Interviewer: The target is a DUF1398 domain-containing protein from Bacteroidota: MTAAFNQPNLFHQSHKTKRMFTVEQIKSAHSLVQSGADFPNFIQTIKQLGVTHYETYVADGHIDYHGANAYSVTVPAKYEPMSIKDIPQIEVFKSELIAHQQGKTNFLTFIQMCANTGIEKWAICMDQMTCIYFDKAGNEVLVEKIPE

The starting minibinder is: SESDAYYRYALGISDEEFEEDIGEHYRVYQSLTPEERARLPPEERALLERAVRMADRLGAPARGFRLRRQ

Backbone model:
């Protein structure tokens, strides 16, 4: 059984629109990136906007950007949802991730392989400078330190 | 520099990069005859056909994608 609705504070969040950062600001920062060498500047820019972490979802490509006080914005879905395999194929995923990081596959090929190997999302955490990949059950399949 | 490909997925793909990837696959598909399409490995054909559907939703058939390949 689901829990009862006895949380009036949630309505205060819906009525108090405080824009810490916007999708336009994030897209503007992203538009300045011309190569991987620009990634540290991108990260610093969105940290200054107040982003603490963000998650990319494999099924439809939407991205949730999070800040303090449960603030978030969503860059909406980019494509028709695809099915994510229930059981992760961790070693296949790691192999394909390396291939993509070496530039051997483009994003569409990579994201389809993520779905086929059971990866639901990955999260970039600004405080820790990590990228964490999750399966559908919420398990951490892989944690990578992001080079600074 | 060395990390260029490594960081692109971590950024979240930009709209421009996504459209470039769509265009790449769209042009490959359009360059094939129906007979060549029928001979594609099934997973490759599915990827290309997904790209065609994405291009259609963006209005690509009315404007055409321009993809530089060299």
């Amino acid at each position: 059984m689901t829990a009862a609705f006895n949380q009036p504070n949630l309505f205060h969040q819906s009525h108090k629109t405080k824009r810490m950062f916007t999708v336009e600001q994030i897209k503007s920062a992203h538009s300045l990136v011309q190569s991987g060498a620009d990634f540290p500047n991108f990260i610093q820019t969105i940290k200054q906007l107040g982003v603490t972490h963000y998650e990319t979802y494999v099924a439809d490509g939407h991205i949730d950007y999070h800040g303090a006080n449960a603030y978030s914005v969503t860059v909406p879905a980019k494509y028709e949802p695809m099915s994510i395999k229930d059981i992760p194929q961790i070693e296949v995923f790691k192999s394909e991730l390396i291939a993509h990081q070496q530039g051997k596959t483009n994003f569409l090929t990579f994201i389809q392989m993520c779905a086929n190997t059971g990866i639901e999302k990955w999260a970039i955490c600004m405080d820790q400078m990590t990228c964490i990949y999750f399966d559908k059950a919420g398990n951490e399949v892989l944690v990578e330190k992001i080079p600074e | 520099s060395e990390s260029d490909a490594y960081y692109r997925y971590a950024l979240g793909i930009s709209d421009e990069e996504f459209e470039e990837d769509i265009g790449e696959h769209y042009r490959v598909y359009q360059s094939l005859t129906p007979e060549e399409r029928a001979r594609l490995p099934p997973e490759e054909r599915a990827l290309l056909e997904r790209a065609v559907r994405m291009a259609d939703r963006l209005g690509a058939p009315a404007r055409g994608f321009r993809l530089r390949r060299q």

All structures and binding outcomes here are computed, not measured.

How would you categorise the binder mutations S1W and Y7H: affinity-enhancing, affinity-reducing or affinity-neutral?

Designer: Affinity-neutral, by prediction, so the starting design remains the reference. Binder H7 gives up the tyrosine's contacts with target F39, I146 and P147 and settles against V33, S35 and G36. Binder W1 takes over the vacated patch, which may compensate.

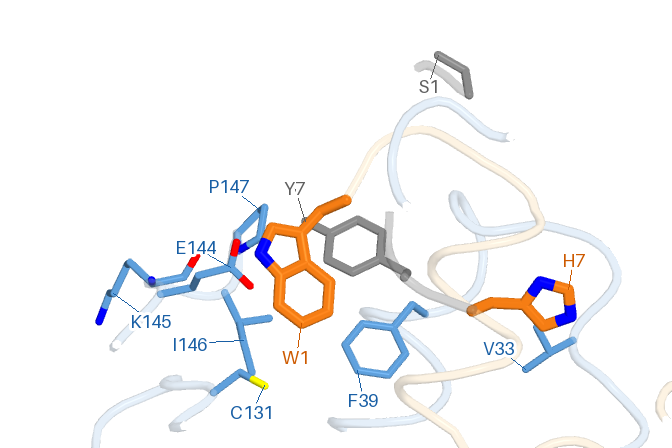
Y7H and S1W near target F39, I146 and P147, with old side chains gray, new ones orange and target residues blue. Throughout, dashed lines are the polar contacts of just the one model drawn; some don't hold up in repeat predictions, and the text doesn't count them.

Interviewer: If the binder carried Y7L and H25R, would binding get stronger?

Designer: No, it is predicted to weaken. In the reference, binder Y7 hydrogen-bonds to the target's P147 backbone, and binder H25 to target N106. The variant has no reliable pose to show what goes missing.

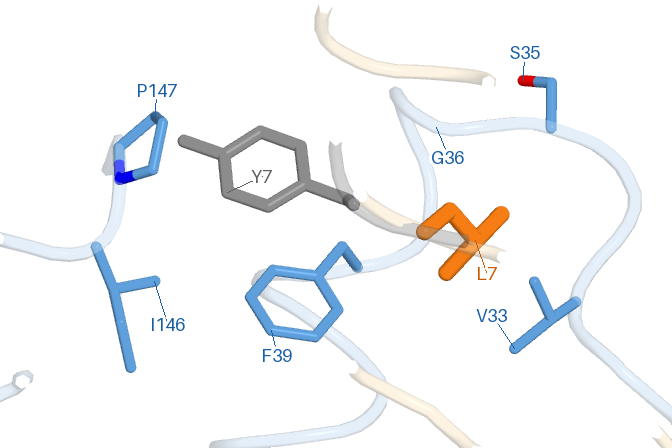
Y7L near target G36, F39 and P147.

Interviewer: Assess whether Y7W with E17L damages binding.

Designer: It does; predicted binding suffers. Binder Y7 lies against target F39 and I146, while binder E17 has no lasting contact. The variant cannot be placed with confidence, and neither mutation can be blamed alone.

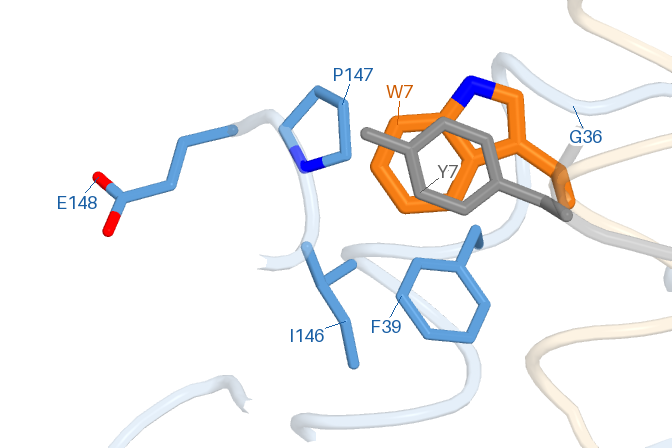
Y7W near target F39, I146 and P147.

Interviewer: Do Y9V and I22F reduce affinity?

Designer: Yes, they reduce predicted affinity. Binder Y9 reaches target H100, F110 and W122 and hydrogen-bonds to Q101 and Y133, whereas binder I22 only grazes target L108. Valine's short, nonpolar side chain is a plausible cause, though the new pose is uncertain.

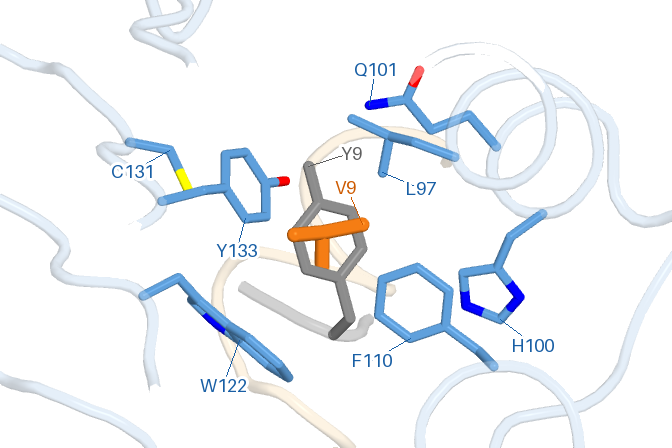
Y9V near target H100, W122 and Y133.

Interviewer: How would you categorise S3T with I13V?

Designer: Affinity-enhancing in the predictions, and this variant becomes the reference. Binder V13 keeps isoleucine's packing against target K78 and F107 and adds a backbone hydrogen bond to K78, perhaps because a smaller side chain lets the loop approach. Binder position 3 makes no stable contact either way, but could contribute indirectly.

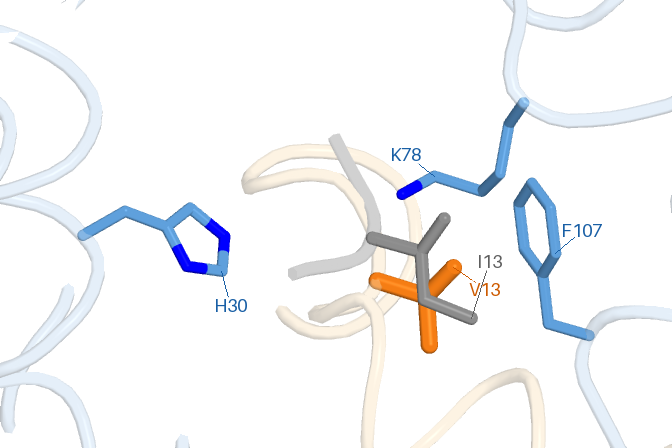
I13V near target H30, K78 and F107.

Interviewer: Would L47I and R50M make binding stronger?

Designer: No, it is expected to weaken instead. Binder I47 keeps leucine's partners, but M50 cannot make arginine's hydrogen bonds to target Q112 and the E80 backbone. Binder Y9 also loses target W122 and Y133. Either loss could matter.

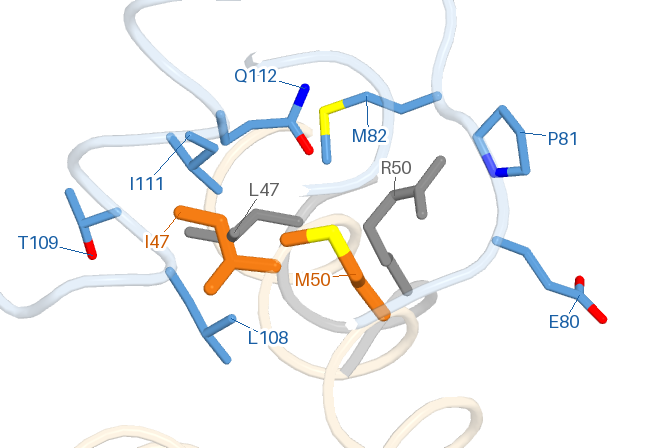
R50M and L47I near target E80, M82 and Q112.

Interviewer: Assess whether A10F with E43T damages binding.

Designer: It does; modelled binding suffers badly. Binder A10 nestles against target F39, its backbone bonded to Y54, while binder E43 only brushes the target. Phenylalanine may be too bulky here, but there is no dependable pose to confirm that.

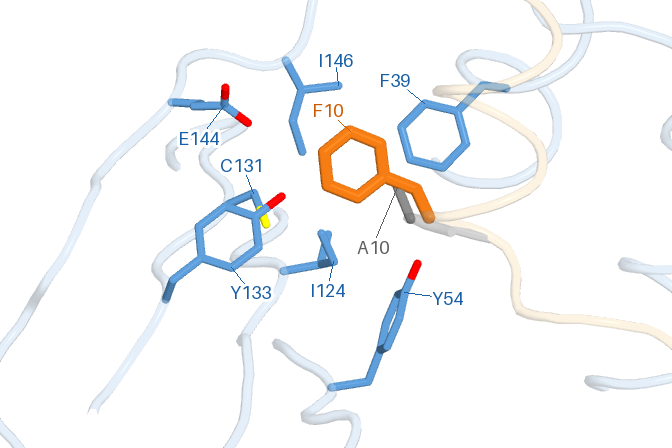
A10F near target F39, Y54 and I124.

Interviewer: Do A5F and A10P reduce affinity?

Designer: Yes, computed affinity falls. Binder position 5 shifts from target Q101 to G103, and binder P10 trades target F39 and Y54 for F110 and W122. Proline has no amide hydrogen and constrains the backbone, so it may distort this helix.

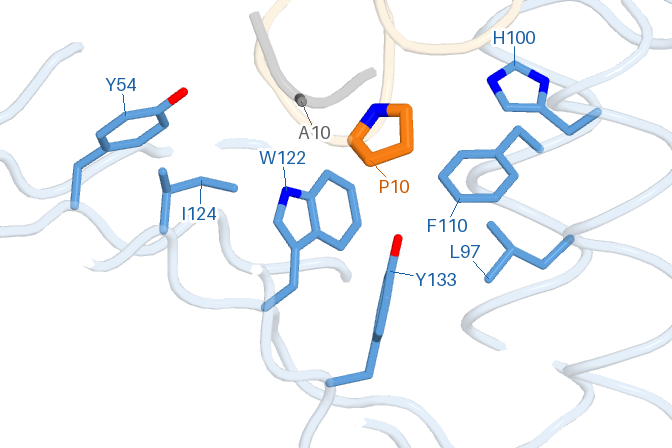
A10P near target Y54, F110 and W122.

Interviewer: Which category fits E2T with E24N?

Designer: Affinity-reducing, as modelled. Binder position 2 moves from target Q102 to Q101, and binder N24 loses glutamate's hydrogen bond to target N106, possibly through shorter reach. The bond from binder H25 to target T109 also disappears.

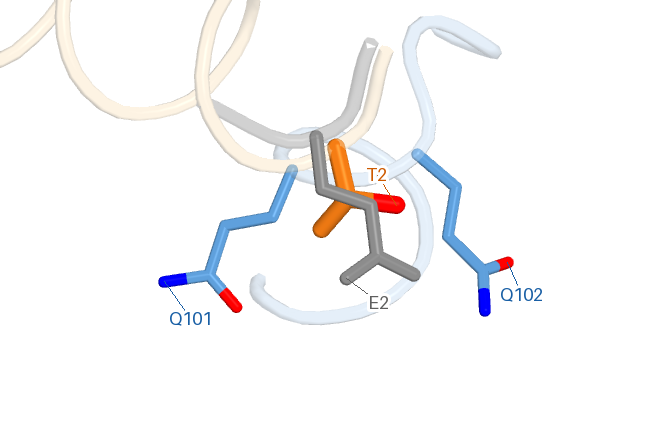
E2T near target Q101 and Q102.

Interviewer: If the binder carried Y7L and H25Y, would binding get stronger?

Designer: No, it is predicted to weaken sharply. The mutations replace the binder's ring against target F39 and its histidine bonded to target N106 and T109. No trustworthy pose emerges to explain the drop. Both L7 variants fare poorly, but both also alter binder position 25.

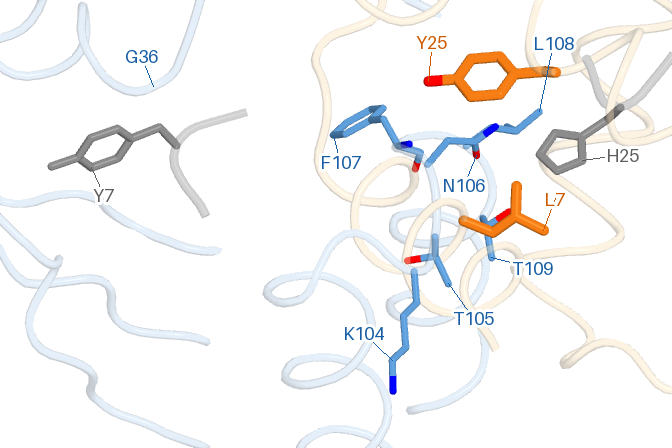
Y7L and H25Y laid onto the earlier design's pose, near target G36, N106 and T109.

Interviewer: Assess whether Y9H with H25N damages binding.

Designer: It doesn't; predicted binding improves, making this the reference. Binder H9 keeps tyrosine's hydrogen bond to target Y133 and its aromatic neighbours, while binder N25 still bonds to target N106 and T109. These smaller polar residues may let the binder seat differently: its D21 gains a bond to the target's L108 backbone, and its E43 a salt bridge with target K85.

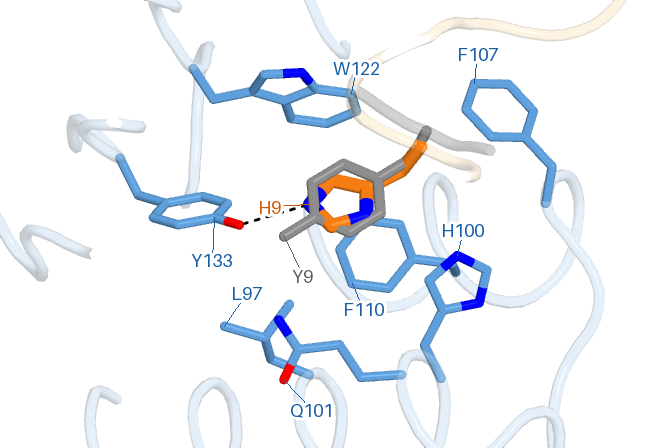
Y9H near target H100, W122 and Y133.

Interviewer: Do H9Y and V13I reduce affinity?

Designer: Yes, predicted affinity drops steeply. Binder Y9 adds target L97 and Q101 as partners, yet binder I13 loses the backbone bond to target K78. The newly gained bonds of binder D21 and E43 vanish too, suggesting that local bulk disturbs the wider fit.

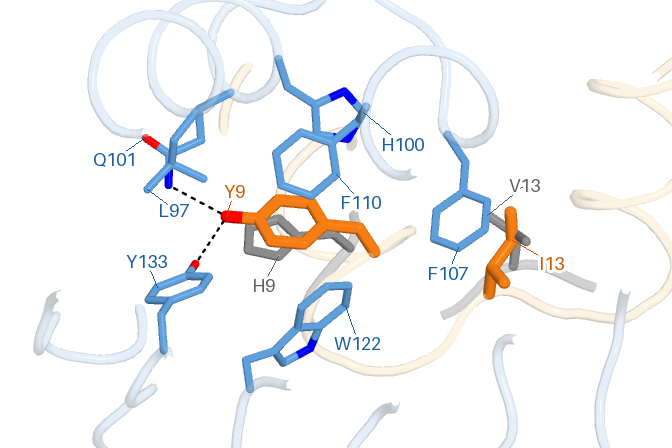
The H9Y and V13I variant, with target L97, Q101 and Y133.

Interviewer: How would you categorise Y7F with L47A?

Designer: Affinity-neutral by prediction, so the reference stands. Binder Y7 currently touches target G36 and F39; phenylalanine covers F39, I146 and P147. Binder A47 loses target T109 but gains a backbone bond to Q112. The tyrosine hydroxyl and leucine's bulk seem dispensable, unless opposing effects cancel.

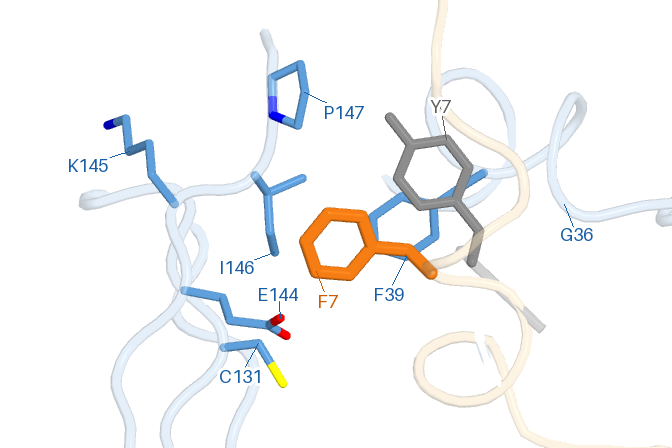
Y7F near target F39, I146 and P147.

Interviewer: Would L11M and N25H strengthen binding?

Designer: No, modelled binding weakens. Binder M11 meets target V33, F39 and F42 just as leucine does, and binder H25 keeps asparagine's hydrogen bonds, so local contacts explain little. The cost may lie elsewhere, as binder D21 and E43 again lose their bonds to target L108 and K85.

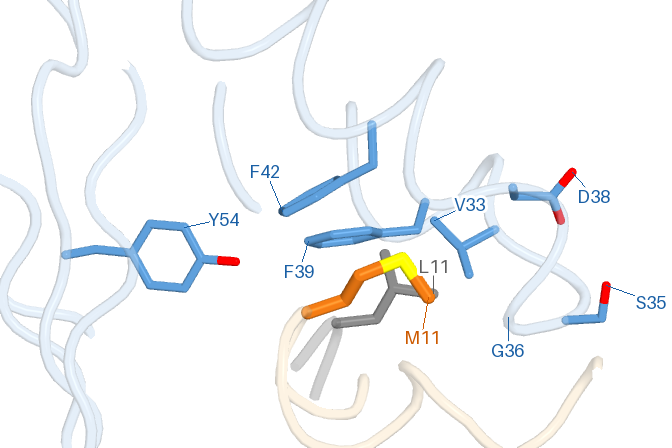
L11M near target V33, F39 and F42.

Interviewer: Assess whether V13L with A46S damages binding.

Designer: It does; predicted binding suffers greatly. Binder L13 retains the backbone bond to target K78 but stops packing against it, while binder position 46 still just skims target Q112. Binder D21, N25 and E43 each lose a polar link. Leucine's longer shape may unsettle the interface.

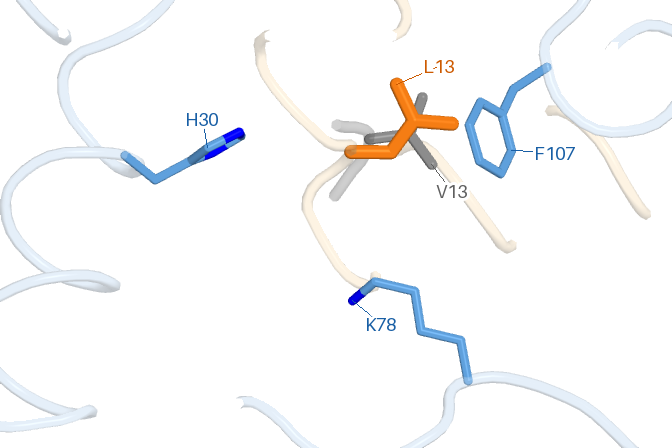
V13L near target H30, K78 and F107.

Interviewer: Do D4S and Y7W reduce affinity?

Designer: No, they raise predicted affinity, and both join the reference. Binder S4 forms a backbone-to-backbone hydrogen bond with target G36, which aspartate merely touches. Where tyrosine meets target G36 and F39, tryptophan's broader ring spans F39, C131 and E144 through P147. Since Y7W fares worse alongside E17L in the starting design, its value probably depends on the surrounding sequence.

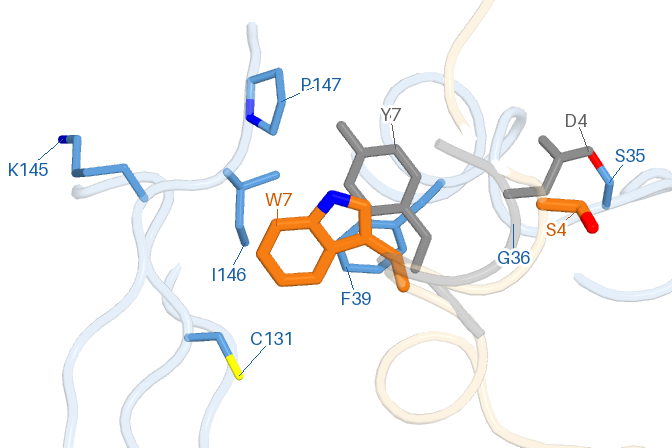
Y7W and D4S near target G36, F39 and I146.

Interviewer: Which category fits Y6S with D15E?

Designer: Affinity-reducing, as computed. Binder S6 still touches target Q101 but loses tyrosine's hydrogen bond to E144. Binder E15 loses aspartate's salt bridge with target K78 despite keeping its charge, suggesting that side-chain length matters.

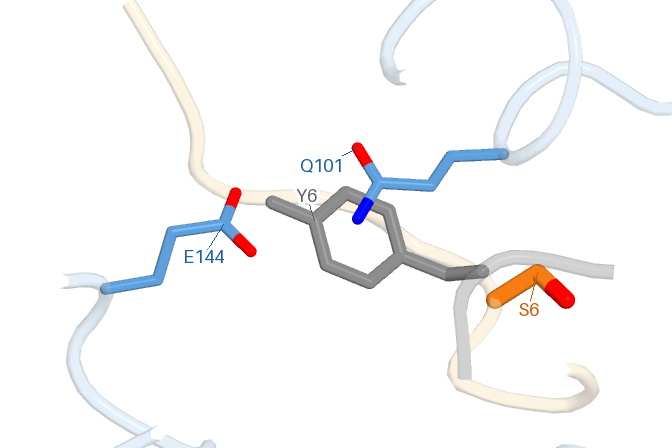
Y6S near target Q101 and E144.

Interviewer: Which design is best overall?

Designer: The one carrying S3T, D4S, Y7W, Y9H, I13V and H25N, which has a confidently modelled interface and is predicted to bind far better than the start: SETSAYWRHALGVSDEEFEEDIGENYRVYQSLTPEERARLPPEERALLERAVRMADRLGAPARGFRLRRQ

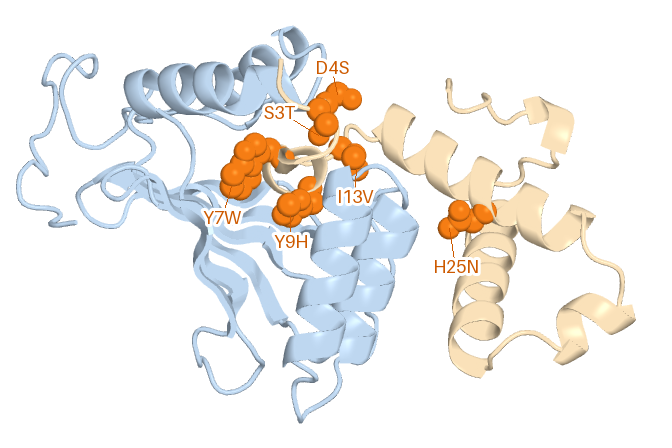
The final complex, with the target pale blue, the binder pale orange and side chains that differ from the start as orange spheres.

Interviewer: What does this target want from a binder?

Designer: The predictions favor an aromatic ring at binder position 7, best as tryptophan alongside S4, over target F39, I146 and P147. Binder L11 suits the hydrophobic patch of target V33, F39 and F42, while binder F18 and M54, never varied, cover target Y79 and L108.

They also favor compact binder residues: histidine at 9 bonding to target Y133, alanine at 10 beside target F39, valine at 13 against target K78, and asparagine at 25 bridging target N106 and T109. Around these, binder D15, E43 and R57 pair with the opposite charges of target K78, K85 and E80, and binder Y6, D21, E24 and R50 supply hydrogen bonds.

They disfavor bulk or proline at binder position 10, larger residues at 13, leucine at 7, valine at 9 and removal of those polar links. Because the mutations come in pairs, each single-position preference remains an inference.